# An antibody Fv against a Chloroflexota RNA-binding protein

The target was an RNA-binding protein from Chloroflexota.

Target sequence: MVAKEGKMCLAKVYLSTNGQRELLVEEVTSLKIEGKMLHLRTLFGEQKEIAAAVREVDFQNSTITLDKLG

Starting Fv, numbered sequentially along each chain: VH: QVQLVQSGAEVKKPGSSVKVSCKASGGTLRKQAISWVRQAPGQGLEWMGWIISFGNLENYAQKFQGRVIITADESSNTAYMELNSLKSEDTAVYYCAKNRFRGRGSPGSAGGYYIDIWGQGTMVTVSS VL: DIVLTQTPLSLPVSLGDQASISCRSSQSLLDSDGNTYLHWYLQKPGQSPKLLIYKVSNRYSGVPDRFSGSGSGTDFTLKISRVEAEDLGVYFCSQTRFNSPVTFGAGTKLELK

Co-folded model of the target and the binder:
Amino acid sequence: MVAKEGKMCLAKVYLSTNGQRELLVEEVTSLKIEGKMLHLRTLFGEQKEIAAAVREVDFQNSTITLDKLG
Amino acid sequence: QVQLVQSGAEVKKPGSSVKVSCKASGGTLRKQAISWVRQAPGQGLEWMGWIISFGNLENYAQKFQGRVIITADESSNTAYMELNSLKSEDTAVYYCAKNRFRGRGSPGSAGGYYIDIWGQGTMVTVSS
Amino acid sequence: DIVLTQTPLSLPVSLGDQASISCRSSQSLLDSDGNTYLHWYLQKPGQSPKLLIYKVSNRYSGVPDRFSGSGSGTDFTLKISRVEAEDLGVYFCSQTRFNSPVTFGAGTKLELK
């Protein structure tokens, strides 16, 4: 069994609350910032919208951490 | 040293679209961020948006929301900017530019970048 | 959006003069990481912009010592201690606070009297 290790422009997206972060979406193919809303699309085509700001982008691990607004 | 080489000048009619390419050489766009900035004749610089290659994290200026699409293709080491529904006011030189982000691999890198390397620019003229 | 106001818009000089260009921001450019994201670019005629100073006071590689940047909060200054012919062109300040649209000042044209 050979796992496919091709180039995928995927990100893991975490949501940070109260100093802890939880994995929100593991395989994000698109993330678009519109005002205070973020629009995410997953590898399977699922779309999510969340009121959050980008807290950090980790270029080494390809992860994005969000702070929930509100 | 990374260089950004853009596609050639274009003349377009109002209502059409343009897609400008930006190829990196001497380095990779992998895990990089690219901005697009334009400059109308005799005027200042106007930021249009940026994209981060992983997760295709896109951030657009409100003025261009819905009209601009910024993409990055790591396999061809090329970024693209497409501007739709062109108007005469879109006549400008369009620049791609590489964002230099602070740090890698750790939390807390989100607050820091600056634009350090610019492409040569692509003149887009919109006229009837 | 964060507005950057440059003064003057035109700065006539003689070669050898000291030049000073101001950039004021509509809000603080200090980011949560403790850095201030205000930068200076020079655009010579027919060329793309080139980075001179990043994060207020850091000279980019290859930029001569006669260029210096200073400031804090909302008020920033670029100084050229002794203007040379190669310094002529348009200077822009720019800010890159995360989660804000990138903005530029309107530019200051450094030109011979």

All structures and binding outcomes described here were computed, and none was measured.

## The heavy-chain loops and the target's strands

Round 1 introduced H:I52V/H:G105S, and predicted affinity was essentially unchanged. (H: and L: mark the binder's heavy and light chains; target residues have no prefix.) In CDR-H2, valine lay against V57 and F59 just as isoleucine had, suggesting that the extra carbon was dispensable. In CDR-H3, serine only grazed the target, like the glycine before it. Although H:F54 gained contact with T63, the starting design remained the running best.

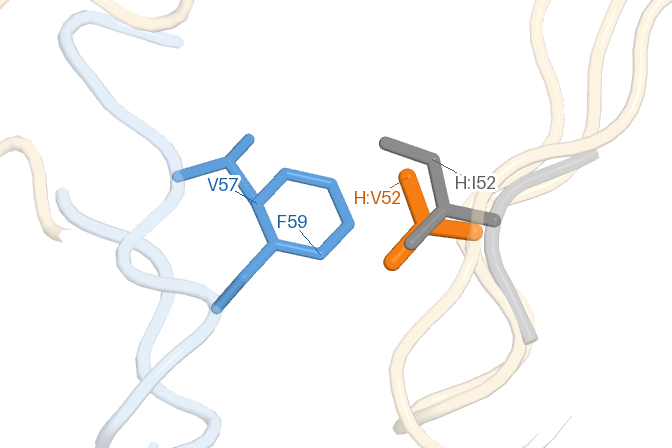
H:I52V beside V57 and F59, with the old side chain in gray, the new one in orange and target residues in blue. Dashes in these pictures mark polar contacts in a single prediction; the text goes by what most predictions agree on, which may be fewer bonds.

With H:I52W/H:G105Q in round 2, predicted affinity decreased. No reliable pose emerged, so the new contacts were unknown. Tryptophan may have been too bulky for the space beside V57 and F59, though the glutamine could also have contributed.

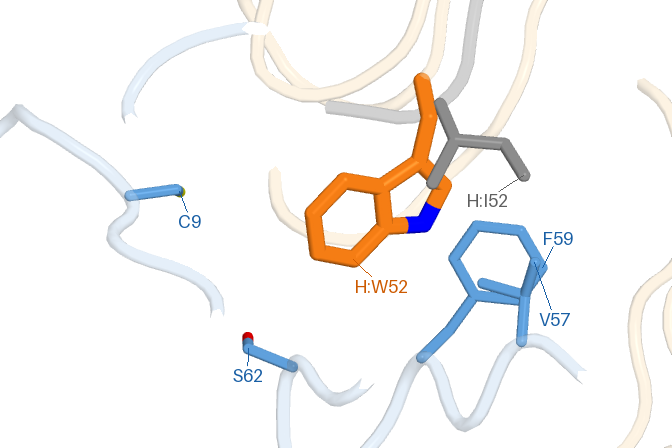
H:I52W with target residues C9, V57, F59 and S62.

Round 3 tried H:L57P/L:F98P, and the predicted effect was strongly negative. The leucine had nestled among L31, I33 and I64, while the CDR-L3 phenylalanine had covered V54. The variant could not be placed with confidence. Proline restricts the backbone and, at H:57, might have distorted the stretch that hydrogen-bonded to the target's L31–I33 strand.

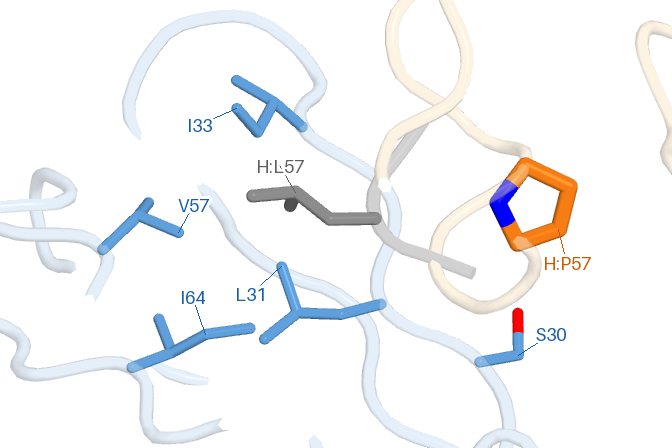
H:L57P, overlaid on the earlier pose, near L31, I33 and I64.

In round 4, H:N56D/H:S106T gave much lower predicted affinity. H:N56 had hydrogen-bonded to the backbones of T29 and L31, whereas H:S106 had only brushed E56 and D58. Aspartate lacks asparagine's side-chain hydrogen-bond donor, a plausible cost near T29, but there was no dependable structure to check this against.

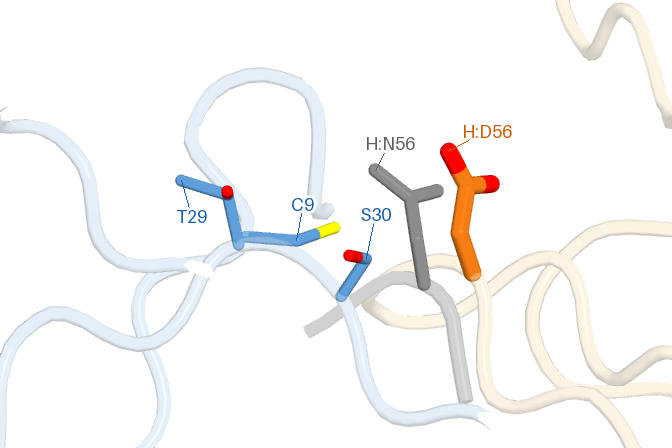
H:N56D with target residues C9, T29 and S30.

Round 5 paired H:S53V/H:E58A, and predicted affinity decreased sharply. H:S53 had scarcely reached C9; H:E58 had rested against K32 and paired its backbone with L31 and I33. The new binding mode was uncertain. Removing an acidic side chain beside a lysine could have mattered, as could crowding the loop with a branched valine.

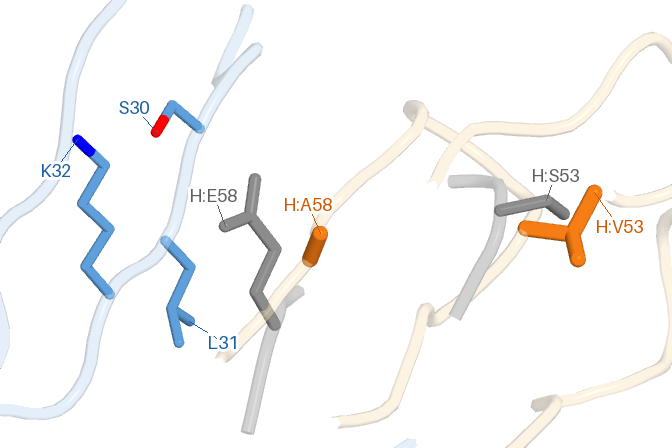
H:S53V/H:E58A with S30, L31 and K32 of the target.

For H:L57Y/H:E58W in round 6, the predicted effect was large and negative. Both replacements put large rings into the segment running along L31, K32 and I33. They may have hindered the close approach needed for backbone pairing, although the complex could not be modelled reliably.

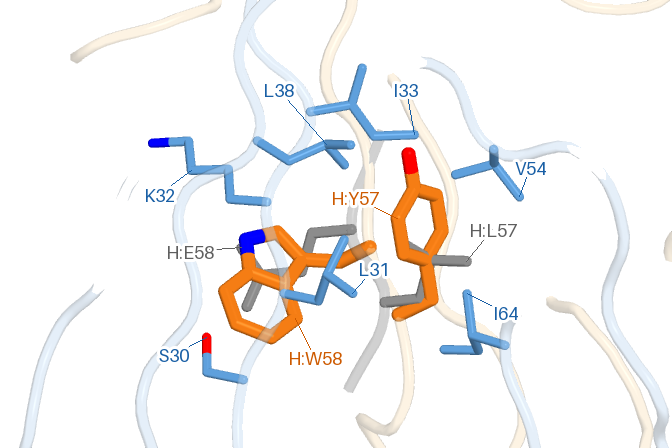
H:L57Y/H:E58W, overlaid on the earlier pose, near L31, K32, I33 and I64.

## Around target residues E56 to I64

Round 7 made the single replacement H:F54Y, which greatly decreased predicted affinity. Phenylalanine had sat against V57, F59, S62 and I64, and tyrosine yielded no trustworthy pose. The only addition was a hydroxyl, so this largely nonpolar site probably lacked either room or a hydrogen-bond partner for it.

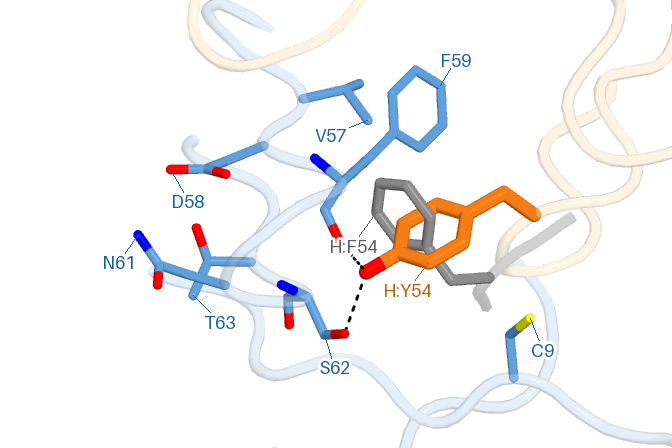
H:F54Y among target residues including V57, F59 and S62.

Round 8 brought H:K31E/H:G105R, and predicted affinity increased. In CDR-H1, the lysine's hydrogen bond to the Q60 backbone gave way to a glancing contact between glutamate and F59. Arginine, replacing a glycine that had skimmed D58 and Q60, leaned on E56 and hydrogen-bonded to it through its own backbone. The binder shifted, bringing H:W50 against I33. A positive charge near acidic E56 may have helped, but neither replacement was tested alone. Both entered the running best.

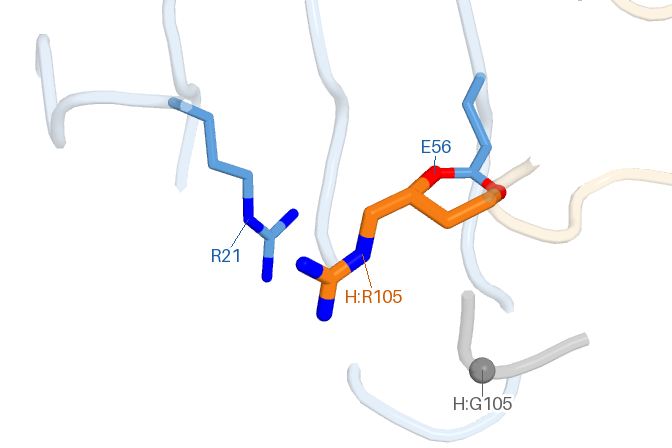
H:G105R near R21 and E56, with the earlier binder overlaid on the new pose.

After H:I52F in round 9, predicted affinity was far lower. Isoleucine had contacted V57 and F59, whereas the phenylalanine variant had no convincing placement. Together with the valine and tryptophan rounds, this suggested room for a compact aliphatic group but not a ring.

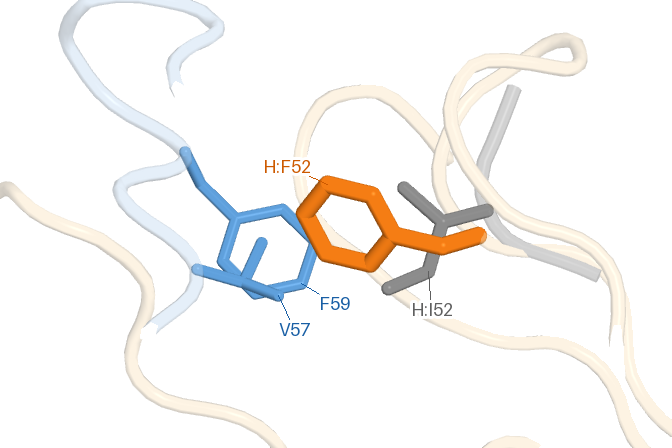
H:I52F, overlaid on the earlier pose, beside V57 and F59.

Round 10 tested H:G55F, and predicted affinity increased greatly. Glycine had made backbone hydrogen bonds with C9, S30 and L31. Phenylalanine instead settled against A11, V57, F59, S62, T63 and I64 as the pose moved. H:F54 withdrew from V57 and I64, and H:L57 from I64. Meanwhile H:Y60 gained backbone pairing with I33, H:N56 met S30, and H:E31 closed onto F59. Burial of the new ring in a mostly hydrophobic patch apparently outweighed the losses, and H:F55 was carried forward.

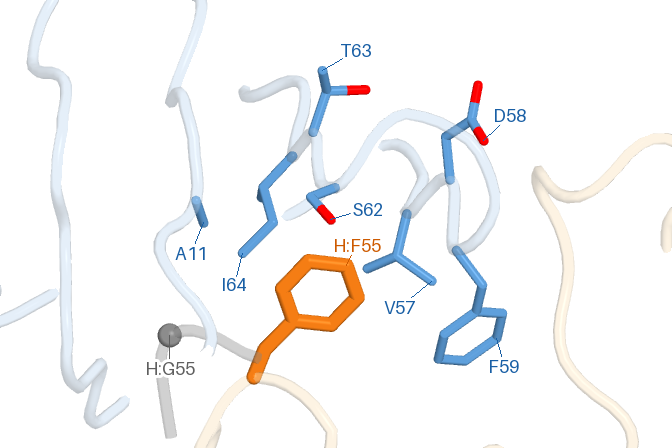
H:G55F with target residues including A11, V57, F59 and I64.

The predicted effect of H:L57I/H:R104Y in round 11 was strongly negative. Leucine had touched L31, I33 and V54; isoleucine kept L31 but exchanged the others for I64. Tyrosine engaged F59, which arginine had only grazed, and H:F101 reached V54. However, H:F54 lost S62 and H:F55 lost T63. Branching nearer the backbone at H:57 may have unsettled CDR-H2, but these mixed changes did not clearly explain so large a decline.

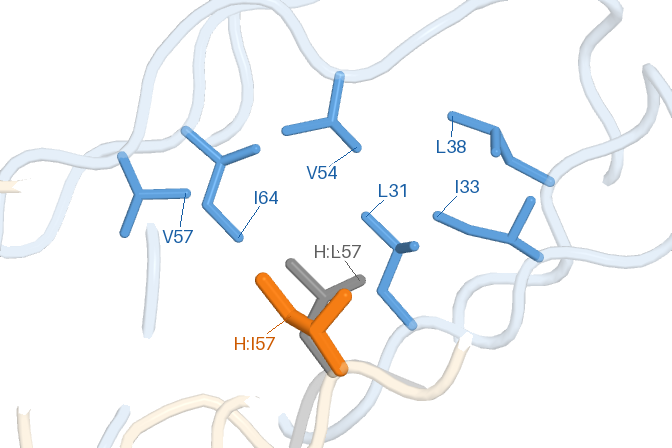
H:L57I amid target residues including L31, I33, V54 and I64.

Round 12 combined H:I52E/H:E58W, and predicted affinity decreased steeply. One replacement put a charge where isoleucine had met nonpolar F59. The other again removed the glutamate beside K32. Either could have been responsible, and no credible pose was available to distinguish them.

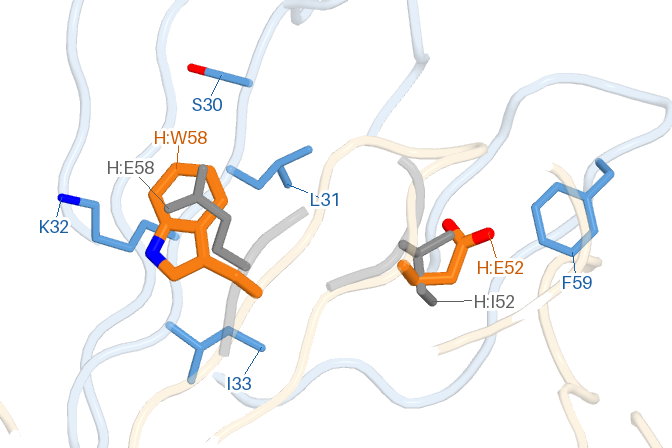
H:I52E/H:E58W, overlaid on the earlier pose, near L31, K32, I33 and F59.

In round 13, H:F55V/H:F101M left predicted affinity much lower. Valine retained A11 and I64 but no longer reached V57, F59, S62 or T63, and H:Y60 lost its backbone bond to I33. Methionine at H:101 contacted F59 in place of V57. Given round 10, underfilling of the hydrophobic patch was a likely cause, though methionine's share was unknown.

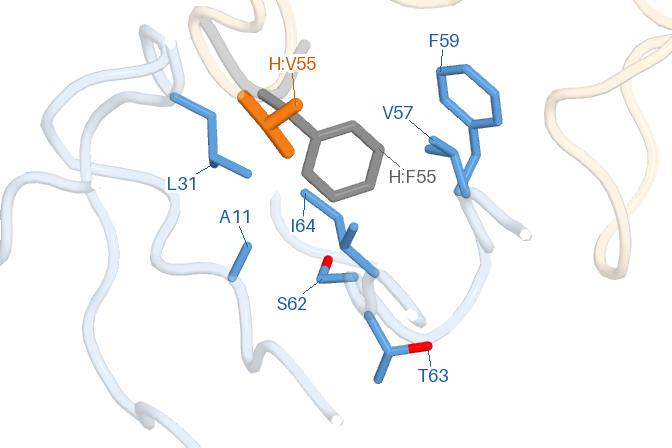
H:F55V with target residues including A11, V57, F59 and I64.

## The CDR3 loops along target residues A53 to Q60

Round 14 introduced H:P107R/H:A110L, and predicted affinity was higher. Neither old residue had held a steady contact in the running best. Arginine now lay along E56 and D58, forming a salt bridge with D58, while leucine rested on V54 and R55 and paired its backbone with R55. Further backbone bonds joined H:S106 to F59 and H:G108 to V57, and H:S106 also met Q60. Removing proline may have freed CDR-H3 to align with this strand, aided by charge pairing and nonpolar contact. The replacements joined the running best together, their separate contributions unresolved.

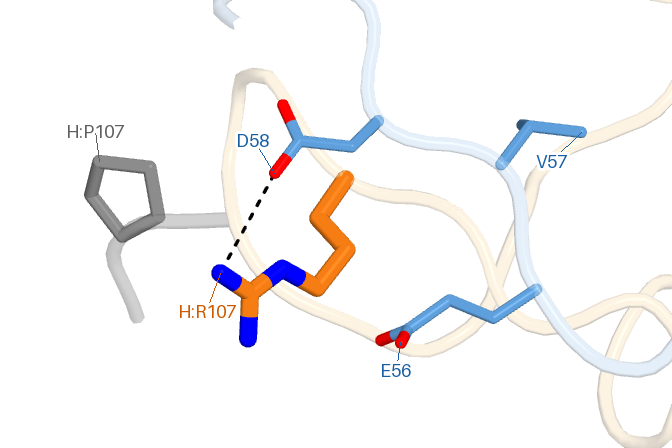
H:P107R near E56, V57 and D58, with the earlier binder overlaid on the new pose.

With H:G111L/L:F98Y in round 15, the predicted effect was about neutral. Leucine, like glycine, hardly reached R55. Tyrosine preserved the ring's contacts with A53, V54, R55 and D67 and added a hydrogen bond to D67. H:S106 gained packing against F59, but the salt bridge between L:D31 and R55 disappeared, perhaps offsetting the gains. Neither replacement was kept.

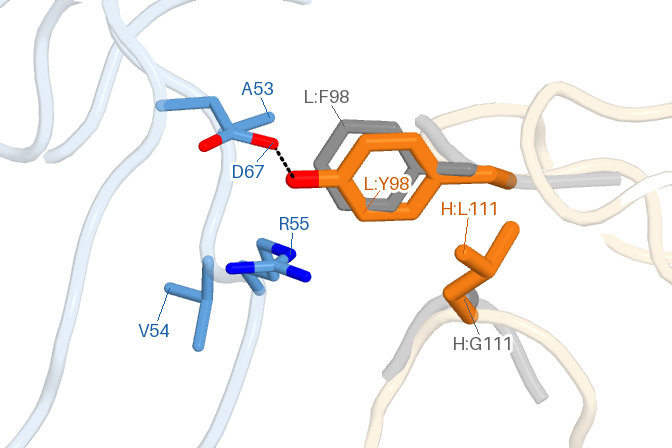
H:G111L/L:F98Y with A53, V54, R55 and D67 of the target.

## The interface as a whole

The overall best design came from round 14. It carried H:K31E/H:G55F/H:G105R/H:P107R/H:A110L, and its predicted affinity was far higher than that of the starting Fv.

Final sequence: VH: QVQLVQSGAEVKKPGSSVKVSCKASGGTLREQAISWVRQAPGQGLEWMGWIISFFNLENYAQKFQGRVIITADESSNTAYMELNSLKSEDTAVYYCAKNRFRGRRSRGSLGGYYIDIWGQGTMVTVSS VL: DIVLTQTPLSLPVSLGDQASISCRSSQSLLDSDGNTYLHWYLQKPGQSPKLLIYKVSNRYSGVPDRFSGSGSGTDFTLKISRVEAEDLGVYFCSQTRFNSPVTFGAGTKLELK

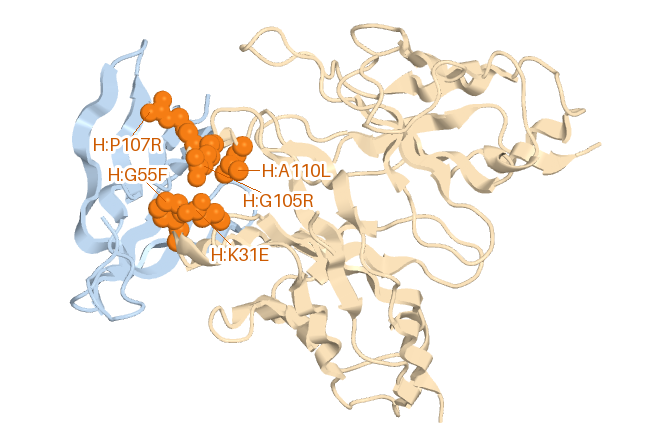
The final complex, with the target in pale blue, the binder in pale orange and side chains that differ from the start as orange spheres.

The predictions favored a binder that paired its backbone with two stretches of the target: H:N56, H:E58 and H:Y60 along L31–I33, and H:S106, H:G108 and H:L110 along R55–F59. Among side chains, the clearest preferences were phenylalanine at H:55, covering the patch around A11, V57, F59 and I64, and phenylalanine over tyrosine at H:54. A compact aliphatic residue suited H:52.

Evidence from paired replacements also favored keeping H:N56, H:L57 and H:E58, placing arginines at H:105 and H:107 toward the acidic E56 and D58, and setting leucine at H:110 against V54 and R55. H:R105, however, had no steady contact in the final model. The light chain completed the interface with an aromatic ring at L:98 and an acidic L:D31 opposite R55.

The predictions disfavored rings at H:52 and an added hydroxyl at H:54. Less certainly, because the changes came in pairs, they argued against a negative charge at H:52 or H:56, a small side chain in place of H:F55, and proline or extra bulk in the strand-pairing segment at H:57 and H:58.